The target is a bacterial carrier domain-containing protein, or possibly one domain of it. Its site spans helices and neighboring loops, where hydrophobic side chains lie among acidic and basic ones.

Target sequence: MNSDGSAAPISALNRDQIRELLTQVLAAQGKDLPAGESAELAAIGFRSLDFSELALRVEDEIGRELNFDAPGLRTIRTVGDVLDFLTELQDPA

Starting minibinder, 86 residues: MSEEEFLEKVEDPKAKEIILYLVKKGYSREEAIRLFKRLMRFFFKLAKQDPELAKELFNDFMEVFEEEEYSEPVETLEEYKKEIFN

In silico complex, binder last:
Amino acid sequence: MNSDGSAAPISALNRDQIRELLTQVLAAQGKDLPAGESAELAAIGFRSLDFSELALRVEDEIGRELNFDAPGLRTIRTVGDVLDFLTELQDPA
Amino acid sequence: MSEEEFLEKVEDPKAKEIILYLVKKGYSREEAIRLFKRLMRFFFKLAKQDPELAKELFNDFMEVFEEEEYSEPVETLEEYKKEIFN
Repeated sequence: MNSDGSAAPISALNRDQIRELLTQVLAAQGKDLPAGESAELAAIGFRSLDFSELALRVEDEIGRELNFDAPGLRTIRTVGDVLDFLTELQDPA
Repeated sequence: MSEEEFLEKVEDPKAKEIILYLVKKGYSREEAIRLFKRLMRFFFKLAKQDPELAKELFNDFMEVFEEEEYSEPVETLEEYKKEIFN
């Protein structure tokens, strides 16, 4: 009967919220985030530092660590790919 | 290699540079150290899955600080204060 012991929903950021964090991370580095999701991360100058900061901000917002999978990281090329990746990592299964 | 041995190898001048960067972004010194440790845990966890990717991403991470040294004009404390307090 107590199967929903964590009565509060698991905190998760939706795609728009992750995009807002990405905007902030890039702005802090003097970089602009183009409109849409098709832009290539390399063309924006998105580096490992930017990804790391984005991931940490997501973890802070949801209050838990994400378990990144290396194969998924290797396929990331565009803004949409980053948003998809971080969205999917928050899903419990 | 233990997690503690990995962290010790990063606790040289490069580690201080990363922590100082976080402080300049507005984190307290205590929080900057905690964030640094979380960053190193991220790279350590990734290295267990794909050591080559982890090395590539970590090297790219460290290179940004070298590039920002050139492109960012915070070369002296006095210039930094002028930009903050105008």

Nothing here is measured in an assay: structures and binding effects are all model predictions. Each mutant is built on and compared with the baseline, the best design so far.

Q: What do the binder edits Asp60→Glu and Phe61→Leu in helix 4 do, together with Glu67→Ser in a loop?

A: They are predicted to diminish binding and are dropped. Binder Asp60 forms a salt bridge with target Arg47 and a hydrogen bond to the target's Ser48 backbone, while binder Phe61 rests on target Ser48 and Leu49. Their replacements only graze this patch, suggesting that keeping charge and hydrophobicity is not enough when shape changes.

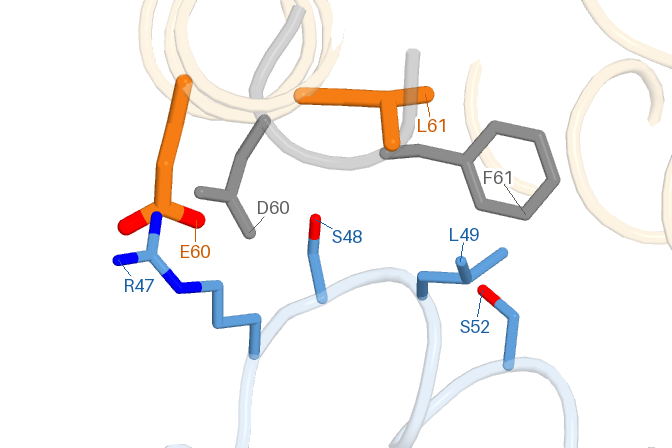
Asp60→Glu and Phe61→Leu near target Arg47, Ser48 and Leu49, with old side chains gray, new ones orange and target residues blue. Dashes in these pictures mark polar contacts in a single prediction; the text goes by what most predictions agree on, which may be fewer bonds.

Q: How about Arg38→Val and Phe43→Tyr in helix 3, with Leu57→Ser in helix 4?

A: This mutant scores below the baseline, which stays. Binder Arg38 lies against target Leu56 and pairs with target Glu59 and Asp60, salt bridges that valine cannot make. The mutant cannot be placed reliably on the target, however, so the cause is uncertain.

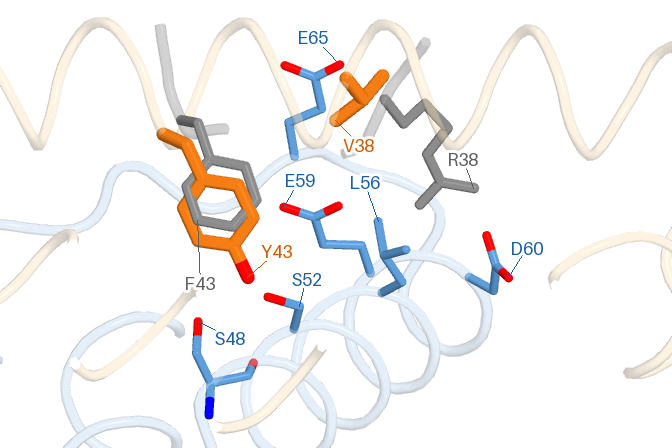
Arg38→Val and Phe43→Tyr, overlaid on the baseline pose near target Ser48, Leu56, Glu59 and Asp60.

Q: What happens with Arg38→Met alone?

A: Predicted affinity is about the same, and the edit is not kept. Methionine gives up the salt bridges but nestles against target Ser52, Ala55, Leu56, Glu59 and Phe68. The binder shifts, gaining some contacts and losing others, which may roughly cancel.

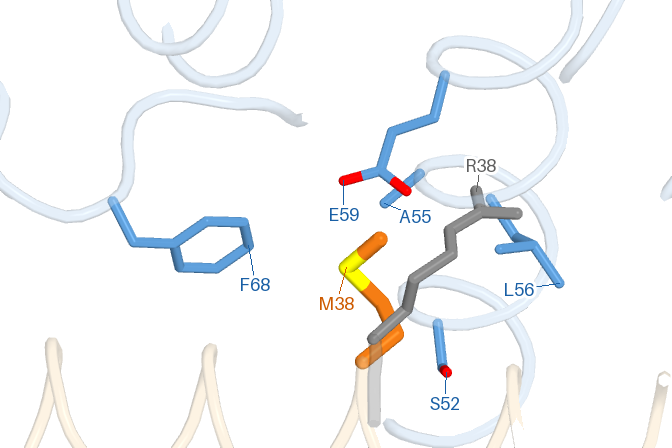
Arg38→Met near target Ala55, Leu56, Glu59 and Phe68, with the old binder overlaid on the new pose.

Q: What follows from Asp50→Trp in a loop, with Leu57→Gln and Phe61→Tyr?

A: Predicted affinity decreases, and the baseline stands. Binder Asp50 touches target Ala70 and pairs with target Arg74. Tryptophan replaces that charge with bulk, while the other edits make helix 4 more polar. With no dependable pose, none can be singled out.

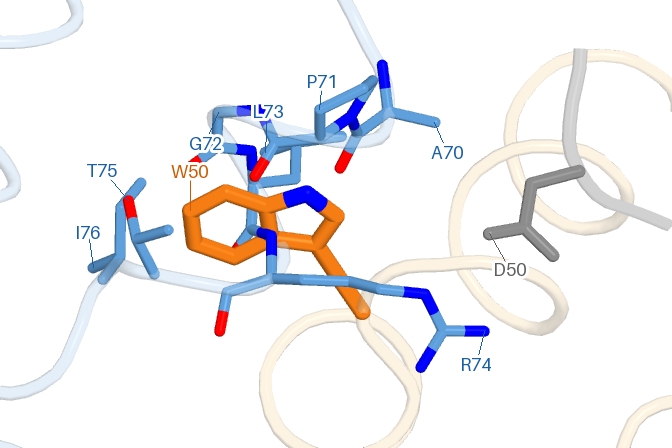
Asp50→Trp, overlaid on the baseline pose near target Ala70, Leu73 and Arg74.

Q: Does Tyr21→Phe in helix 2 matter?

A: The mutant scores about level with the baseline and is set aside. Tyrosine only brushes target Gln29 and Leu49, and phenylalanine makes no lasting contact, so the hydroxyl seems to contribute little.

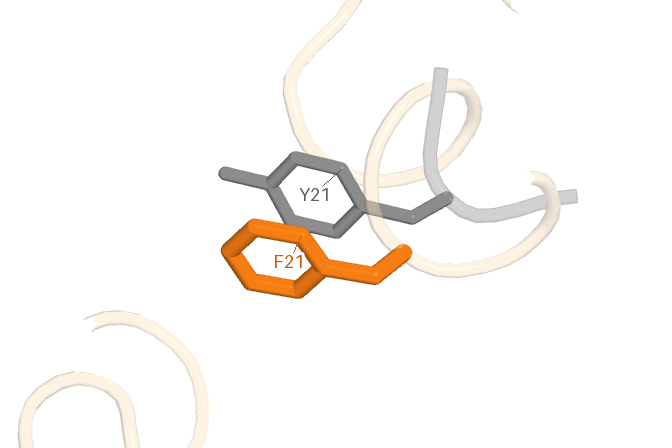
Tyr21→Phe, with the old binder overlaid on the new pose and no target residue near enough to draw.

Q: What does reversing a charge in helix 3 with Lys45→Glu do?

A: The predicted effect is roughly neutral, and lysine stays. Its salt bridge to target Glu65 disappears, and glutamate finds no steady partner. The pair may be worth little because water competes for both charges.

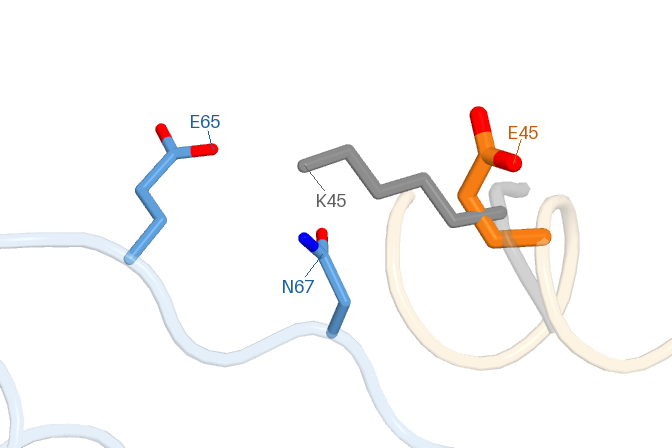
Lys45→Glu beside target Glu65 and Asn67.

Q: And Arg41→Ala in helix 3, with Glu52→Asp in helix 4 and Glu67→Val?

A: Predicted binding hardly changes, so the baseline remains. Alanine loses the salt bridge to target Glu65, while binder Arg38 gains a hydrogen bond to the target's Leu56 backbone, perhaps compensating. The other two positions have little or no target contact before or after.

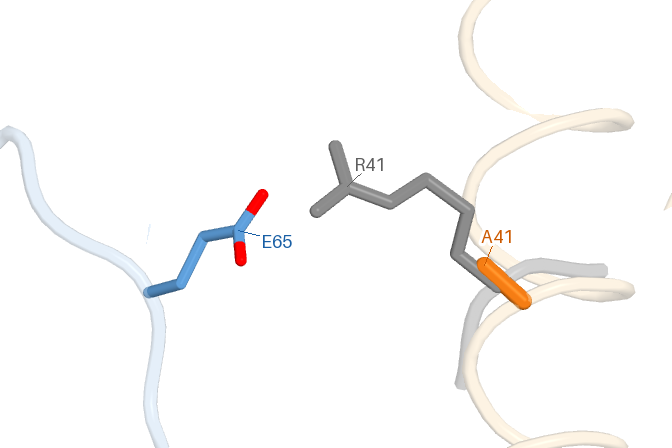
Arg41→Ala beside target Glu65.

Q: How do Lys25→Ser in helix 2, Leu53→Glu in helix 4 and Glu67→Ser fare?

A: The mutant scores far below the baseline and is discarded. Binder Leu53 sits against target Ala70, Leu73 and Arg74, whereas the other two positions are peripheral. Burying a charge beside the target's leucine is plausibly costly, but the edit is not isolated and the mutant's placement is uncertain.

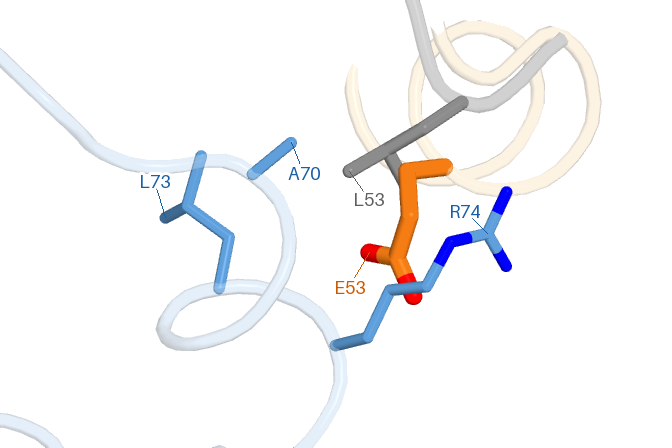
Leu53→Glu, overlaid on the baseline pose near target Ala70, Leu73 and Arg74.

Q: What does Leu57→Ser do by itself?

A: It is computed to be unfavorable, so leucine stays. Binder Leu57 hydrogen-bonds to target Ser48 through its backbone, which serine could also do, so that contact does not explain the result. The mutant has no reliable pose; perhaps leucine's hydrophobic bulk helps hold helix 4 in position.

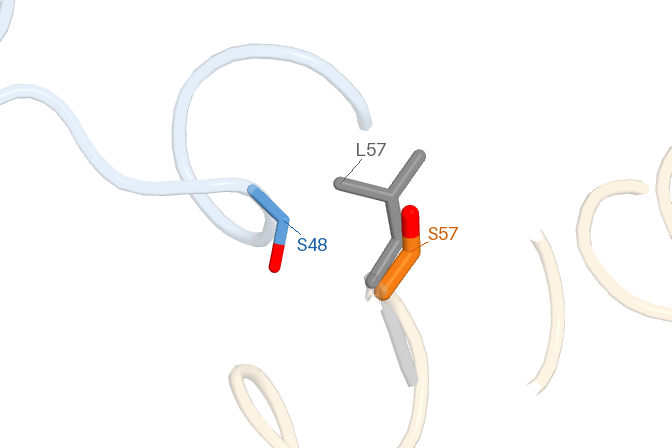
Leu57→Ser beside target Ser48.

Q: What about Gln49→Phe in helix 3, with Leu57→Gln and Val64→Leu in helix 4?

A: Predicted affinity decreases sharply, and none is kept. Binder Gln49 hydrogen-bonds to the backbone of target Phe68 and Ala70, which a phenyl ring cannot do. Binder Val64, against target Arg47 and Leu49, is enlarged, and binder position 57 again turns polar. Any of these could contribute, and the new contacts cannot be modelled with confidence.

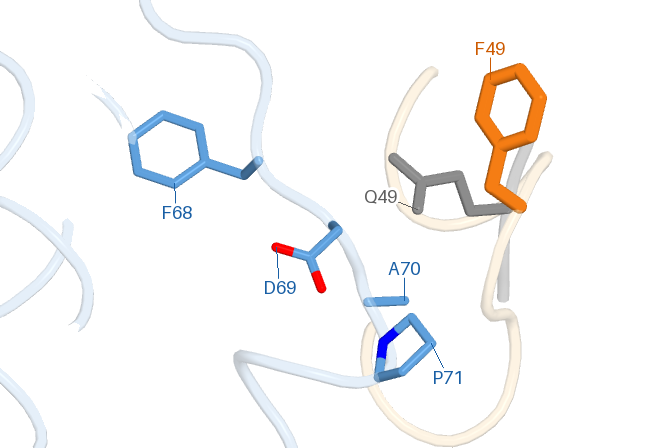
Gln49→Phe, overlaid on the baseline pose near target Phe68, Asp69, Ala70 and Pro71.

Q: What comes of Leu46→Ile in helix 3?

A: It is predicted to boost binding and becomes the baseline. Leucine touches target Ala70 and Leu73; isoleucine keeps only the latter. Elsewhere, binder Lys25 and Arg38 gain hydrogen bonds to the target backbone, and binder Phe42 reaches target Ser52. Branching nearer the main chain may let the neighbors settle better.

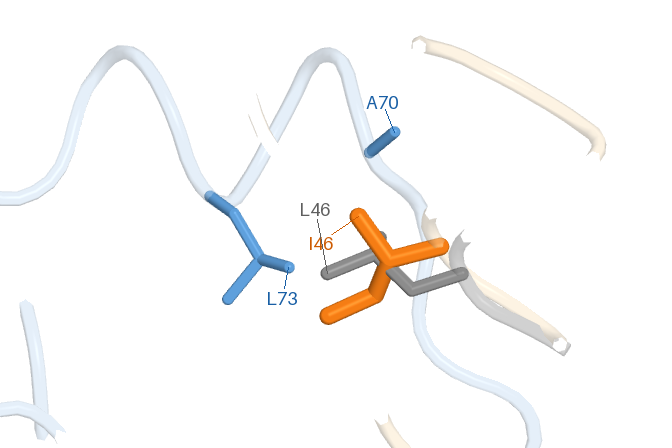
Leu46→Ile beside target Ala70 and Leu73.

Q: How does Arg38→Met behave on this baseline?

A: The predicted effect is now negative, and arginine stays. Methionine again trades salt bridges for packing around target Ala55, Leu56 and Phe68, and the pose shifts. This time it also costs the two hydrogen bonds just gained, which may explain why a formerly neutral edit scores lower.

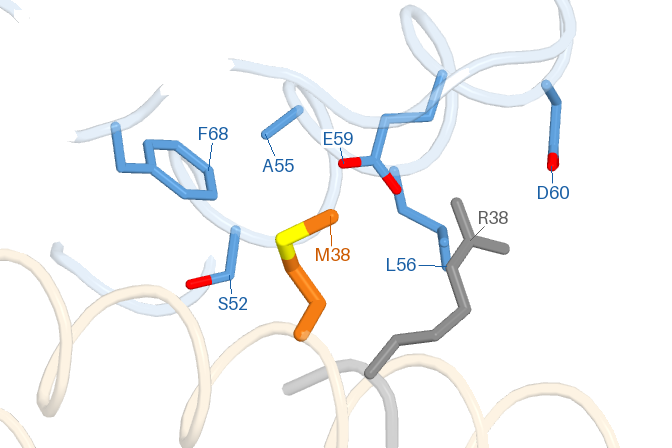
Arg38→Met among target Ala55, Leu56, Glu59, Asp60 and Phe68.

Q: What is the effect of Lys45→Gln?

A: The mutant scores below the baseline and is dropped. Glutamine keeps a hydrogen bond to target Asn67 but loses the salt bridge to target Glu65. Losing that bridge is tolerated in the earlier glutamate mutant, so the cost may lie in the hydrogen bonds that binder Tyr21, Lys25 and Arg38 also lose.

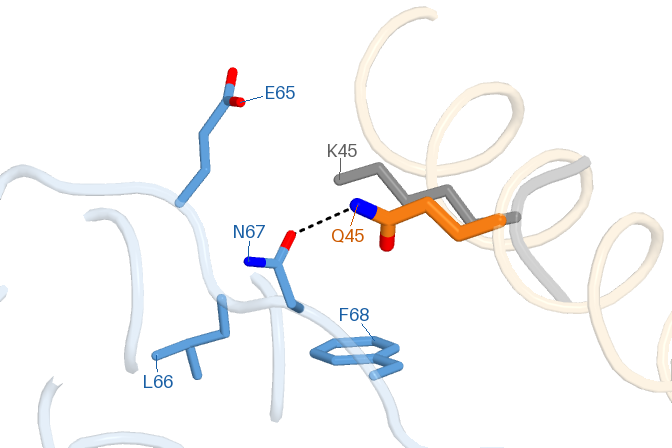
Lys45→Gln near target Glu65, Asn67 and Phe68.

Q: What if Arg38→Met and Lys45→Gln are combined with Phe42→Leu, all in helix 3?

A: Predicted affinity increases, and all three are carried forward. In a shifted pose, binder Leu42 keeps the ring's contacts with target Phe51, Ser52 and Phe68. Binder Met38 and Gln45 both lean on target Phe68, and the glutamine hydrogen-bonds to its backbone. The smaller leucine may make room for two edits that each score lower alone, though it is never tried by itself.

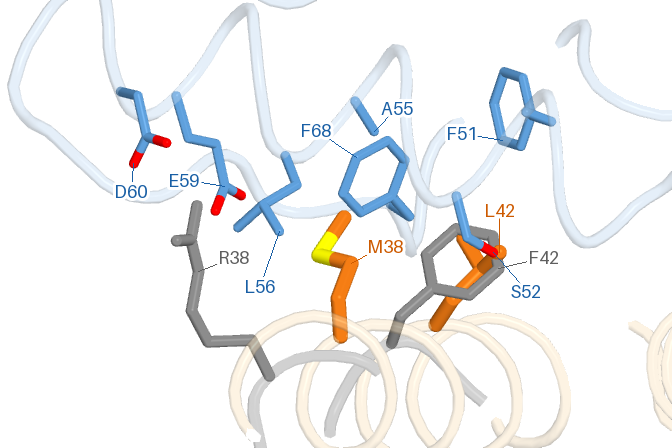
Arg38→Met and Phe42→Leu near target Phe51, Ser52, Ala55, Glu59 and Phe68.

Q: How do Met1→Pro at the chain's start, Leu39→Ala in helix 3, and Met62→Ile and Glu63→Ser in helix 4 fare?

A: The set is computed to be favorable and joins the baseline. Binder Leu39 presses on target Leu49 and Ser52, whereas alanine merely skims the serine. Binder Ser63 replaces a salt bridge to target Arg47 with a hydrogen bond, and binder Glu67 takes up the ion pair. Binder positions 1 and 62 make no steady target contact. These changes do not clearly explain the gain.

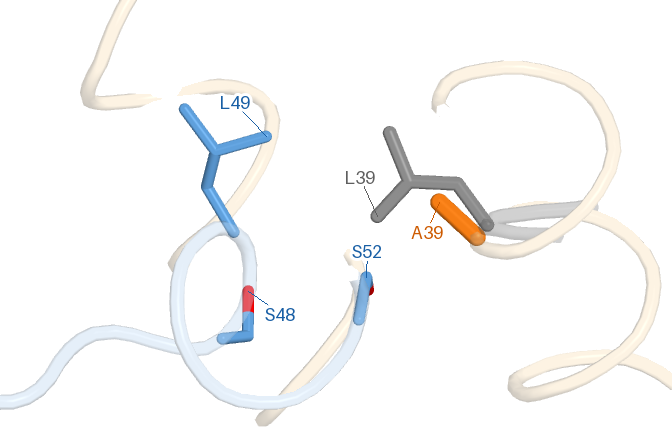
Leu39→Ala near target Ser48, Leu49 and Ser52.

Q: What does Glu67→Gln do in the loop after helix 4?

A: Its predicted effect is positive, and it is kept. The new salt bridge to target Arg47 goes, leaving glutamine without a regular partner. Binder Val64 gains contact with target Leu49, which may help, although binder Glu3 also approaches the like-charged target Glu65. The reason remains unclear.

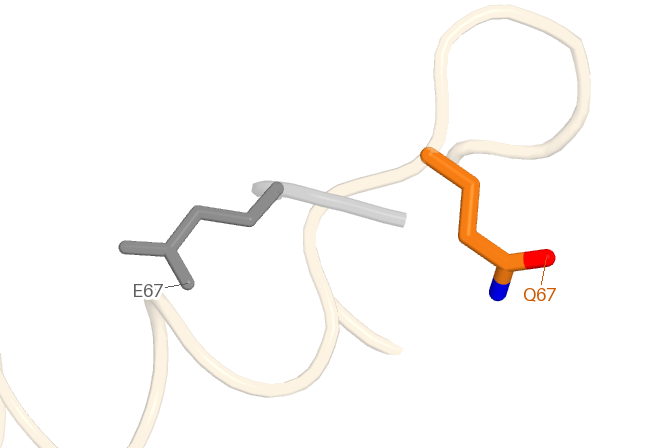
Glu67→Gln, with the old binder overlaid on the new pose and no target residue within drawing range.

Q: And Arg41→Trp?

A: It is predicted to diminish binding, so arginine remains. Binder Arg41 now pairs with target Glu59 and Glu65 and hydrogen-bonds to the target's Leu66 backbone. Tryptophan exchanges this network for contact with target Phe68. Arginine probably matters more in this pose than in the starting one, where alanine is tolerated, or the large ring may fit poorly.

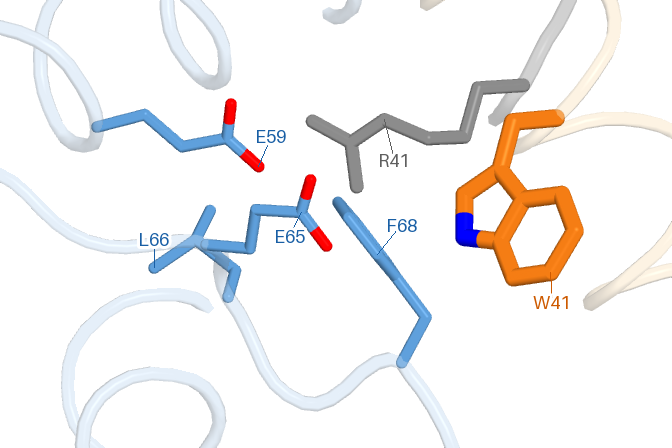
Arg41→Trp near target Glu59, Glu65, Leu66 and Phe68.

Q: What results from Arg34→Lys in helix 3, Asn59→Asp in helix 4 and Glu83→Leu in helix 5?

A: This mutant scores above the baseline and replaces it. Binder Lys34 stays against target Leu56 but lacks arginine's salt bridge to target Asp60. The other two positions have no stable target contact before or after, so the contacts leave the gain unexplained.

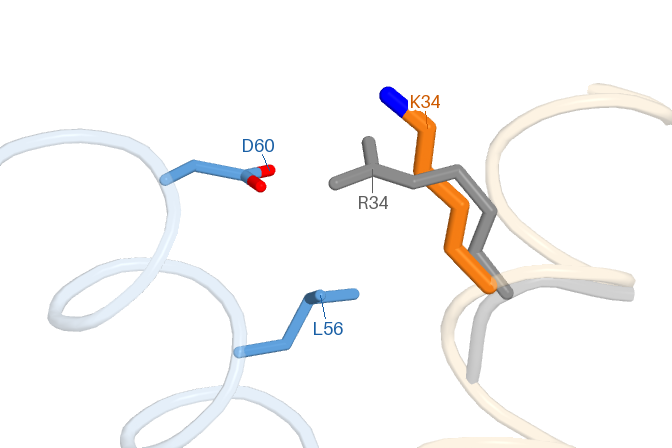
Arg34→Lys beside target Leu56 and Asp60.

Q: Which design is best overall?

A: The last mutant, which scores far above the start and has a confidently predicted interface.

Final sequence: PSEEEFLEKVEDPKAKEIILYLVKKGYSREEAIKLFKMAMRLFFQIAKQDPELAKELFDDFISVFEQEEYSEPVETLEEYKKLIFN

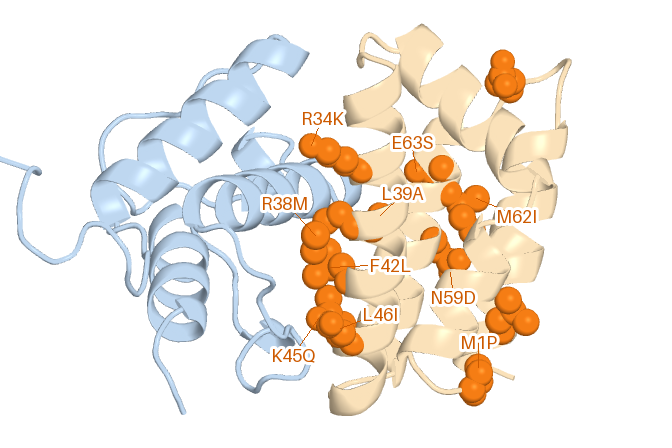
The final complex, with the target pale blue, the binder pale orange and side chains that differ from the start as orange spheres.

Q: What does this target want from a binder?

A: The predictions favor an aliphatic center: binder Met38 and Leu42 around target Phe68, binder Ile46 and Leu53 on target Leu73, and binder Leu35 and Val64, joined by aromatic Phe61, on target Leu49. Around it, they favor polar side chains with specific partners: binder Arg41 for target Glu59 and Glu65, binder Gln45 and Gln49 for the target loop at Phe68 and Asp69, binder Asp50 for target Arg74, and binder Asp60 for target Arg47 and Ser48.

On the binder, they disfavor a polar residue at position 57 and tryptophan at 41. Combined edits also suggest avoiding a charge at 53, aromatic rings at 49 or 50, and reshaping 60 and 61. Several salt bridges appear dispensable, and binder positions 38, 42 and 45 are best judged together, since an edit's predicted value depends on its neighbors.